The surface this binder covers is mostly helical and rich in charged and polar side chains, with an exposed tryptophan and leucine among them. It belongs to a Coat F domain-containing protein from Sulfobacillus, and the sequence shown may be a single domain of that protein. The binder is an antibody Fv. All structures and all changes in binding described here are computed, and none has been checked by experiment.

Target sequence: MGGPDEFERLVWRYQLALDRFNQADSDHFDQVNQELSQTLDALNQYIIQCKRQLGFPVHSTTHPQVARVS

Starting design: VH: EVQLVESGGGLVKPGGSLRLSCAASGFTFSSAYMHWVRQTPEKRLEWVATINNNGGNTYFPDSVKGRFTISRDNAKNSLYLQMNSLRAEDTAVYYCARADSSSSPEATDALDVWGQGTTVTVSS VL: DIVMTQTPLSLSVTPGQPASISCKSSQRLTRSRGPAYLNWYLQKPGQSPQLLIYYIKFRDSGVPDRFSGSGSGTDFTLKISRVEAEDVGVYYCMQEQYTPYTFGGGTKVEIK

Binder residues carry the prefix H: for the heavy chain or L: for the light chain, and target residues have no prefix. Numbering runs sequentially along each chain and follows no antibody scheme.

In the starting model, CDR-H3 reaches target Arg9, Arg13, Gln38, Asp41 and Ala42, while the other heavy-chain loops meet His28, Gln31 and Glu35. The light chain lies along the helix that runs through Glu8, Trp12, Leu16 and Arg20. Each trial mutates the running best, initially the starting design, and is compared with it.

Trial 1. What does H:p.Asp109Tyr, in CDR-H3, do to predicted binding?

Result: The variant scores below the running best and is set aside. H:Asp109 lies against target Arg13 and forms a salt bridge with it. Tyrosine removes the negative charge and adds a bulky ring, either of which could hurt. The mutant complex cannot be modelled reliably, so its contacts are unknown.

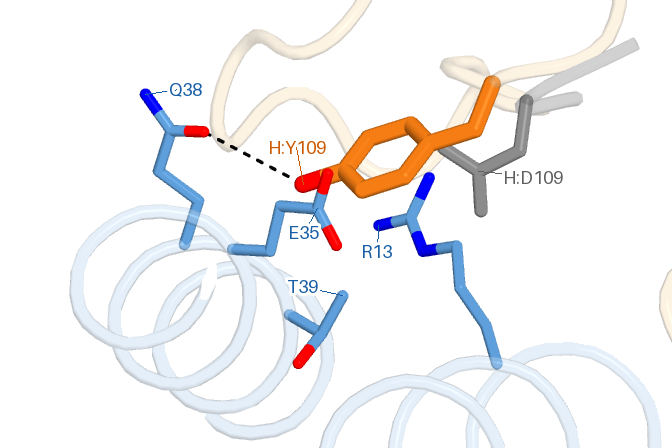
H:p.Asp109Tyr is shown with the old side chain in gray, the new one in orange, and target Arg13, Glu35, Gln38 and Thr39 in blue. Throughout, dashed lines are the polar contacts of just the one model drawn; a bond that most other predictions lack is treated as absent in the text.

Trial 2. How does the design fare with L:p.Ile56Tyr, in CDR-L2?

Result: It becomes a far poorer predicted binder, and isoleucine stays. L:Ile56 only grazes target Trp12, and the mutant has no dependable placement on the target. So marginal a contact does not explain the loss, although the larger ring might disturb a loop whose neighbouring residues meet Trp12.

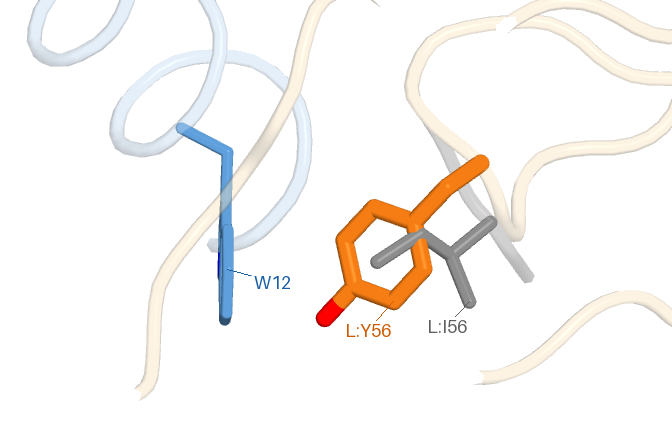
L:p.Ile56Tyr is shown beside target Trp12.

Trial 3. What follows from L:p.Tyr54Trp, in the framework just before CDR-L2?

Result: The modelled interaction gets weaker, so the mutation is dropped. L:Tyr54 rests against target Arg9, a common pairing of an aromatic ring with arginine. Tryptophan is aromatic too but may be too broad for this spot, a guess that the uncertain mutant structure cannot confirm.

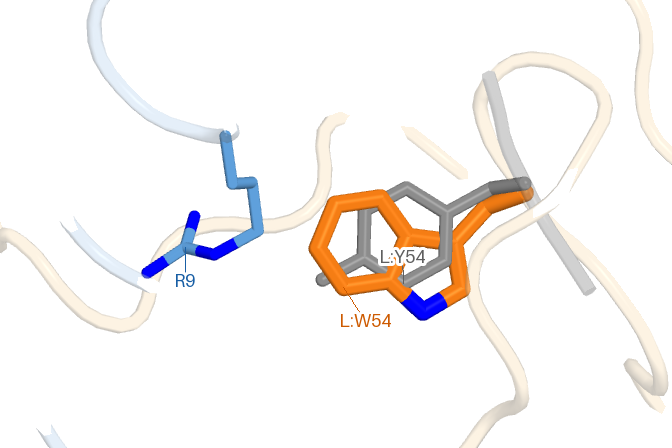
L:p.Tyr54Trp appears with target Arg9.

Trial 4. What is the effect of H:p.Pro105Trp, in CDR-H3?

Result: Predicted binding is about unchanged, and the running best keeps proline. Both residues hydrogen-bond to target Arg9 through their backbone. Tryptophan also touches Met1, Glu6, Leu10, Ala42 and Tyr46, while H:Ser104 gains a backbone hydrogen bond to Arg13 and L:Ile56 settles against Trp12. The position has room for a large side chain, but the added contact brings no clear advantage.

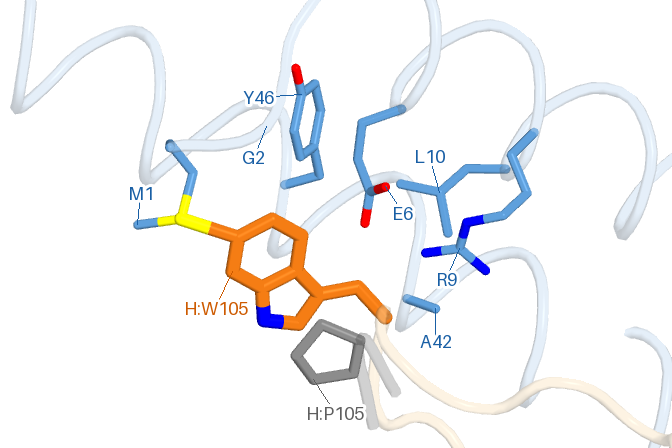
H:p.Pro105Trp is drawn among target residues including Met1, Glu6, Arg9, Leu10, Ala42 and Tyr46.

Trial 5. How does H:p.Ser102Asn, also in CDR-H3, compare with the running best?

Result: It scores far below, and serine is retained. H:Ser102 uses its backbone to hydrogen-bond to target Arg13, and no trustworthy complex emerges with asparagine. A backbone bond depends on loop shape, so the larger side chain may keep this stretch from lying close to the arginine.

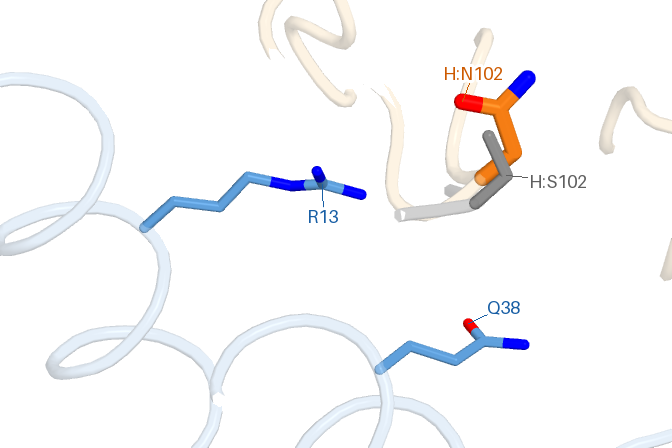
H:p.Ser102Asn is shown with target Arg13 and Gln38.

Trial 6. What happens when L:p.Arg31Tyr and L:p.Pro35Gln are made together in CDR-L1?

Result: The modelled interaction gets stronger, and both mutations enter the running best. L:Arg31 has no stable contact with the target, whereas tyrosine lies against Leu16, Asp19 and Gln23. L:Gln35 keeps proline's packing with Trp12 and Leu16 and adds a hydrogen bond to Gln15, which a proline side chain cannot offer. Elsewhere, L:Arg33 comes to rest on Gln15, H:Asn57 leaves His28 and L:Tyr55 leaves Arg9. Fuller engagement of the helix by CDR-L1 plausibly accounts for the gain, but neither mutation can be credited alone.

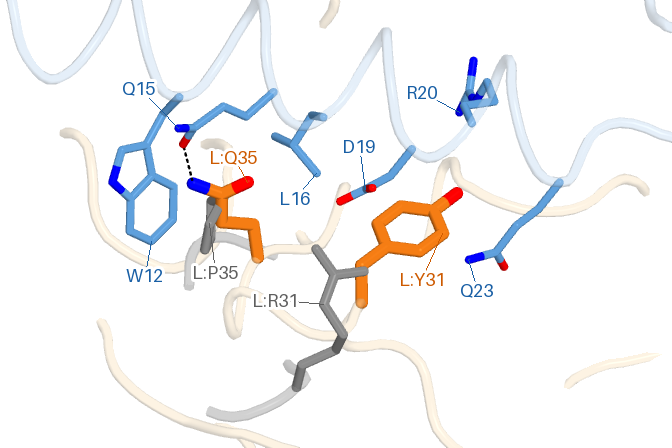
L:p.Arg31Tyr and L:p.Pro35Gln appear with target Trp12, Gln15, Leu16, Asp19, Arg20 and Gln23.

Trial 7. What does H:p.Asp109Gln do in CDR-H3?

Result: It is predicted to impair binding severely and is not kept. Neutral glutamine cannot reproduce the aspartate's salt bridge with target Arg13, and the mutant's binding geometry is uncertain. Since glutamine and tyrosine differ greatly in shape and both fall short, the missing charge is the likeliest common cause.

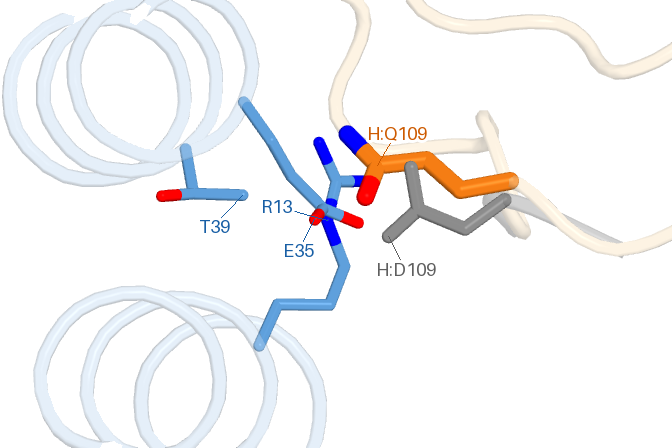
H:p.Asp109Gln is drawn with target Arg13, Glu35 and Thr39.

Trial 8. Where does H:p.Ser101Val, in CDR-H3, leave the design?

Result: The variant is a better predicted binder and becomes the running best. Serine and valine make the same backbone hydrogen bond to target Arg13, so the contacts do not explain the gain. One possibility is that valine, branched close to the backbone, steadies the loop in its bound shape.

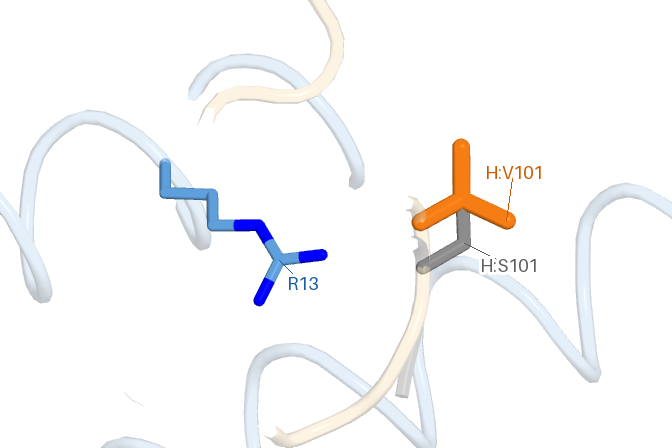
H:p.Ser101Val is shown next to target Arg13.

Trial 9. How does the interface respond to L:p.Gln35Asp, in CDR-L1?

Result: The modelled interaction gets much weaker, and glutamine remains. Aspartate still touches target Trp12 and Leu16, but it loses the hydrogen bond to Gln15 and brings a negative charge close to Asp19. L:Tyr37 also loses its bond to the Ala17 backbone, though L:Tyr55 gains contact with Trp12. Charge repulsion and the missing hydrogen bonds probably both contribute.

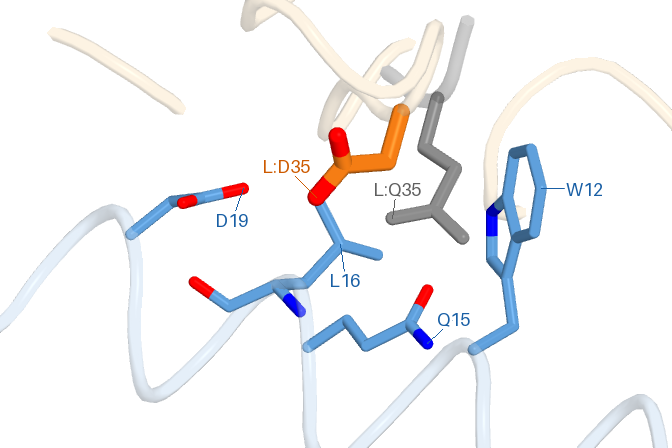
L:p.Gln35Asp appears with target Trp12, Gln15, Leu16 and Asp19.

Trial 10. What comes of pairing H:p.Asn57Leu in CDR-H2 with H:p.Ser103Tyr in CDR-H3?

Result: The pair scores far below the running best, and neither mutation is carried forward. H:Asn57 only brushes target Gln31, while H:Ser103 fits against Gln38, Asp41 and Ala42 with a backbone hydrogen bond to Gln38. The more closely engaged serine is the natural suspect, but the mutant gives no reliable structure and this trial cannot separate the two changes.

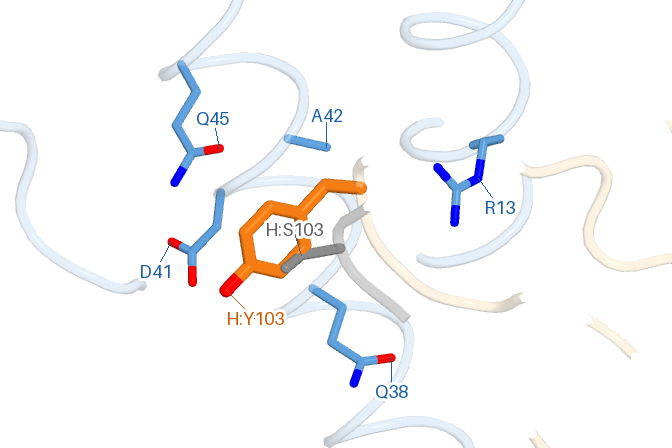
H:p.Ser103Tyr is shown with target Arg13, Gln38, Asp41, Ala42 and Gln45.

Trial 11. How do H:p.Val101Thr in CDR-H3 and L:p.Glu96Trp in CDR-L3 fare together?

Result: They make a poorer predicted binder, so the running best stands. Both positions keep their backbone hydrogen bonds, H:Thr101 to target Arg13 and L:Trp96 to Arg20. The tryptophan also leans on Arg20, L:Tyr37 gains a bond to the Leu16 backbone, and L:Thr99 reaches His28. These added contacts leave the decline unexplained, and either mutation could be responsible.

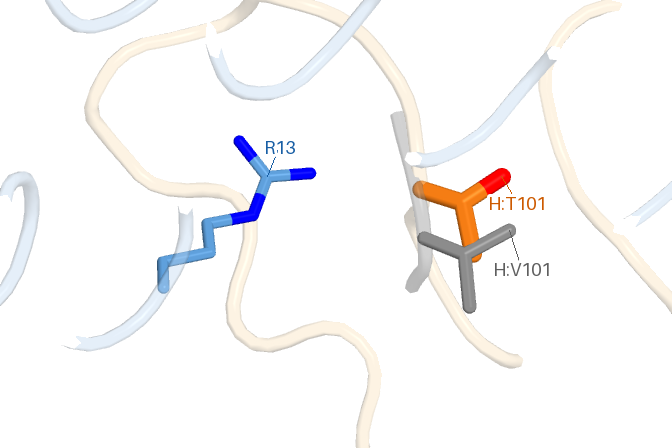
H:p.Val101Thr is drawn beside target Arg13.

Trial 12. What does H:p.Tyr33Asn, in CDR-H1, bring?

Result: It is predicted to improve binding and joins the running best. Tyrosine packs against and hydrogen-bonds to both target Gln31 and Glu35. Asparagine keeps only a hydrogen bond to Glu35, and H:Val101 now touches that glutamate too. The shorter side chain may let the heavy chain settle more comfortably around Glu35, outweighing the contacts given up.

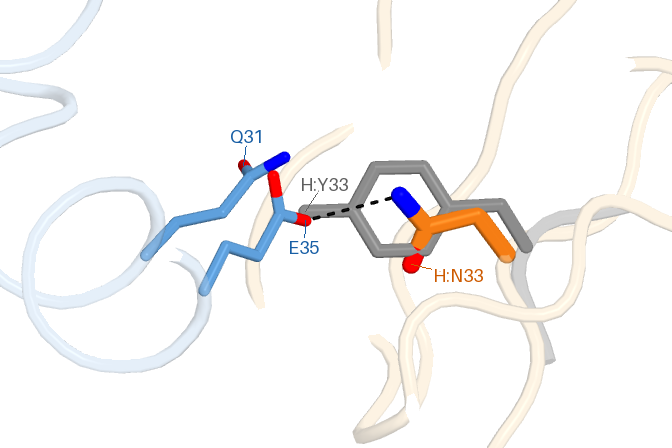
H:p.Tyr33Asn appears with target Gln31 and Glu35.

Trial 13. What is the outcome of L:p.Lys57Tyr, in CDR-L2?

Result: The design is a much poorer predicted binder, and lysine stays. L:Lys57 forms a salt bridge with target Glu8 and lies against Trp12, roles that suit a long chain with a charged tip. Tyrosine holds no lasting contact with the target, and H:Val101 loses its packing with Glu35. Giving up both of lysine's roles is the probable cause.

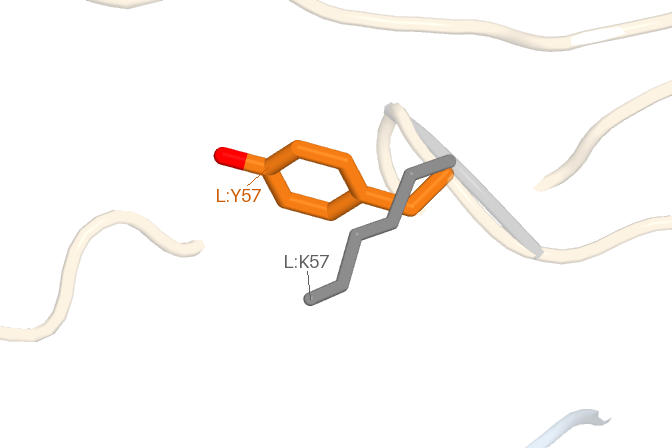
L:p.Lys57Tyr is shown with the old binder laid onto the new pose and no target residue near enough to draw.

Trial 14. How does L:p.Tyr31Asn, in CDR-L1, change the prediction?

Result: The variant scores above the running best and replaces it. Tyrosine's packing against target Leu16 and Asp19 gives way to a hydrogen bond from asparagine to Asp19. H:Asn57 also regains contact with His28, and L:Tyr37 bonds to the Leu16 backbone. A compact amide that donates a hydrogen bond seems to suit this carboxylate better than a ring resting on it.

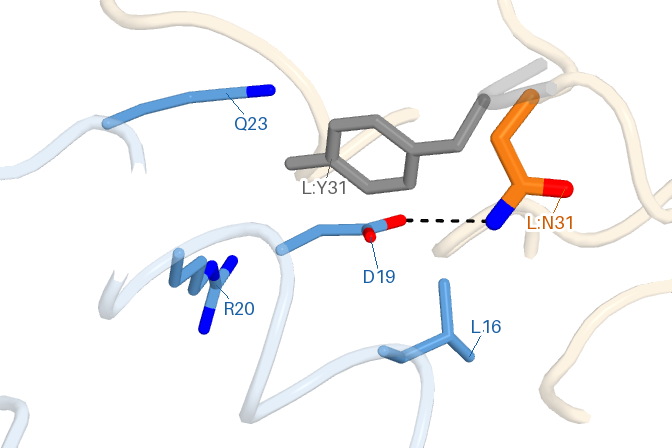
L:p.Tyr31Asn is drawn with target Leu16, Asp19, Arg20 and Gln23.

Trial 15. What happens with L:p.Gln35Lys, in CDR-L1?

Result: The modelled interaction gets weaker, and glutamine is kept. Lysine preserves the packing with target Trp12 and Leu16 and the hydrogen bond to Gln15. It also packs against Gln15, as L:Asn31 now does against Asp19, so the contacts offer no clear reason for the loss. With aspartate also disfavoured, a neutral side chain may fit best beside this hydrophobic patch.

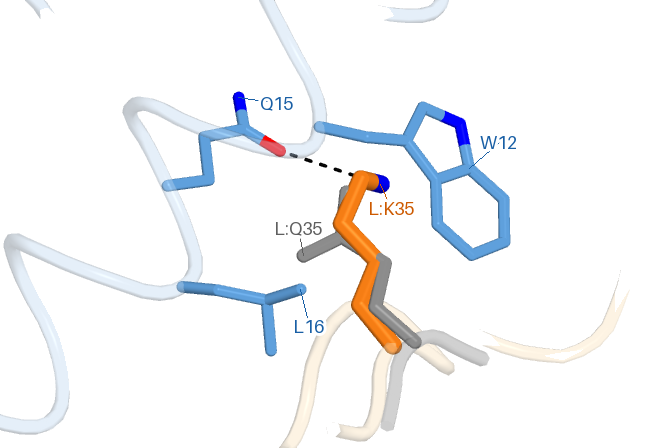
L:p.Gln35Lys is shown with target Trp12, Gln15 and Leu16.

Trial 16. What does H:p.Ser103Tyr, in CDR-H3, do on its own?

Result: It is predicted to impair binding greatly, and serine remains. Tyrosine keeps the backbone hydrogen bond to target Gln38 and the packing with Gln38, Asp41 and Ala42, but loses the bond that serine now makes to Gln45. A small hydroxyl side chain appears to fit this helix better than a long aromatic one. This mutation could account for the loss in trial 10, although H:p.Asn57Leu has not been tested alone.

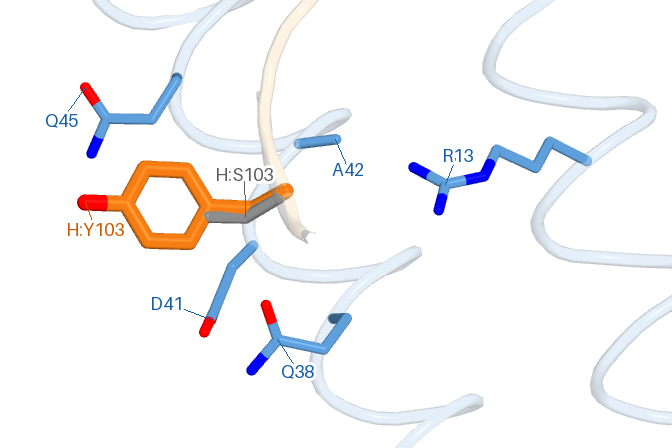
H:p.Ser103Tyr appears among target Arg13, Gln38, Asp41, Ala42 and Gln45.

Trial 17. What follows when L:p.Tyr37Pro in CDR-L1 is combined with L:p.Tyr101Phe in CDR-L3?

Result: The combination scores far below the running best and is discarded. L:Tyr37 hydrogen-bonds to the backbone of target Leu16 and Ala17 and lies against Leu16 and Arg20, whereas proline hardly reaches Leu16. L:Tyr101 has only a glancing contact with Arg20, and phenylalanine has no persistent one. The lost contacts point toward L:Tyr37, but the two effects are not isolated.

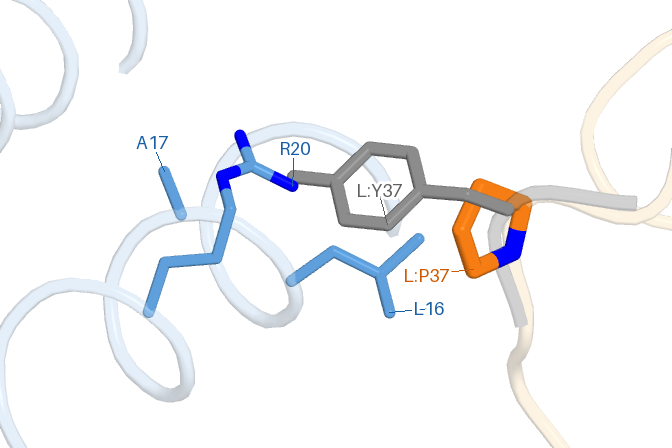
L:p.Tyr37Pro is drawn with target Leu16, Ala17 and Arg20.

Trial 18. How does the design respond to H:p.Tyr59Met in CDR-H2 together with L:p.Tyr55Glu in CDR-L2?

Result: The modelled interaction gets far weaker, and both tyrosines stay. H:Tyr59 sits against target His28 and Gln31 and hydrogen-bonds to Gln31, while L:Tyr55 covers Trp12, Arg13 and Leu16. Methionine lacks the ring and hydroxyl, and glutamate would put a charge against hydrophobic side chains. Either could matter, and the mutant complex is too uncertain to say which.

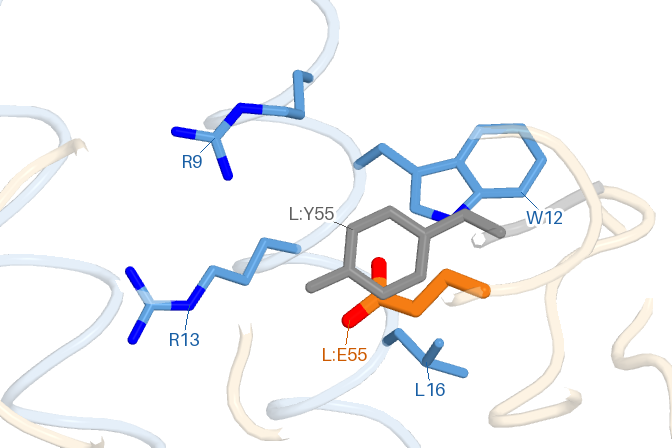
L:p.Tyr55Glu is shown with target Arg9, Trp12, Arg13 and Leu16.

The best design overall comes from trial 14. It is a far better predicted binder than the start, and its interface is modelled with confidence. Relative to the start it carries H:p.Tyr33Asn, H:p.Ser101Val, L:p.Pro35Gln and L:p.Arg31Asn, the last reached by way of tyrosine.

Final design: VH: EVQLVESGGGLVKPGGSLRLSCAASGFTFSSANMHWVRQTPEKRLEWVATINNNGGNTYFPDSVKGRFTISRDNAKNSLYLQMNSLRAEDTAVYYCARADVSSSPEATDALDVWGQGTTVTVSS VL: DIVMTQTPLSLSVTPGQPASISCKSSQRLTNSRGQAYLNWYLQKPGQSPQLLIYYIKFRDSGVPDRFSGSGSGTDFTLKISRVEAEDVGVYYCMQEQYTPYTFGGGTKVEIK

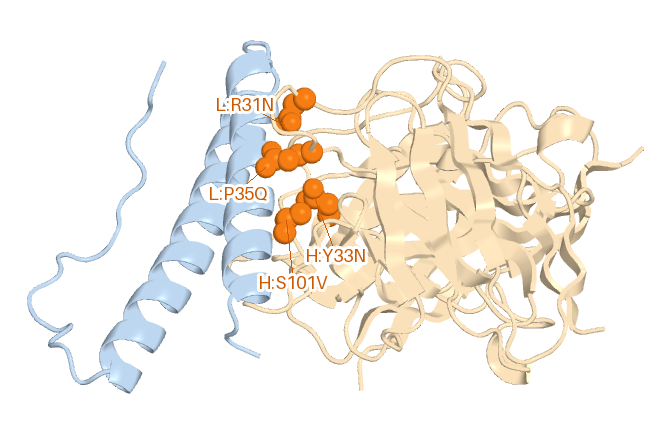
The whole final complex is shown with the target in pale blue, the binder in pale orange, and the side chains that differ from the start as orange spheres.

Against this target, the predictions favour opposite charges at specific sites: H:Asp109 facing Arg13 and L:Lys57 facing Glu8. They also favour keeping the aromatic side chains along the helix from Arg9 to Arg20, namely L:Tyr54 and, on the evidence of paired mutations only, L:Tyr37 and L:Tyr55. The same caution applies to H:Tyr59 at His28 and Gln31.

CDR-H3 holds Arg9, Arg13 and Gln38 largely through its backbone, and it scores best with H:Val101 followed by the small side chains of H:Ser102 and H:Ser103. In CDR-H1 and CDR-L1 the models prefer neutral amides that form hydrogen bonds: H:Asn33 to Glu35, L:Asn31 to Asp19 and L:Gln35 to Gln15.

The predictions argue against removing the salt bridges to Arg13 and Glu8, placing either charge at L:Gln35, or enlarging H:Ser102, H:Ser103, L:Tyr54 or L:Ile56. Even where bulk is tolerated, as at H:Pro105, extra contact alone brings no predicted gain. They favour a side chain whose size and polarity match the target residue it faces.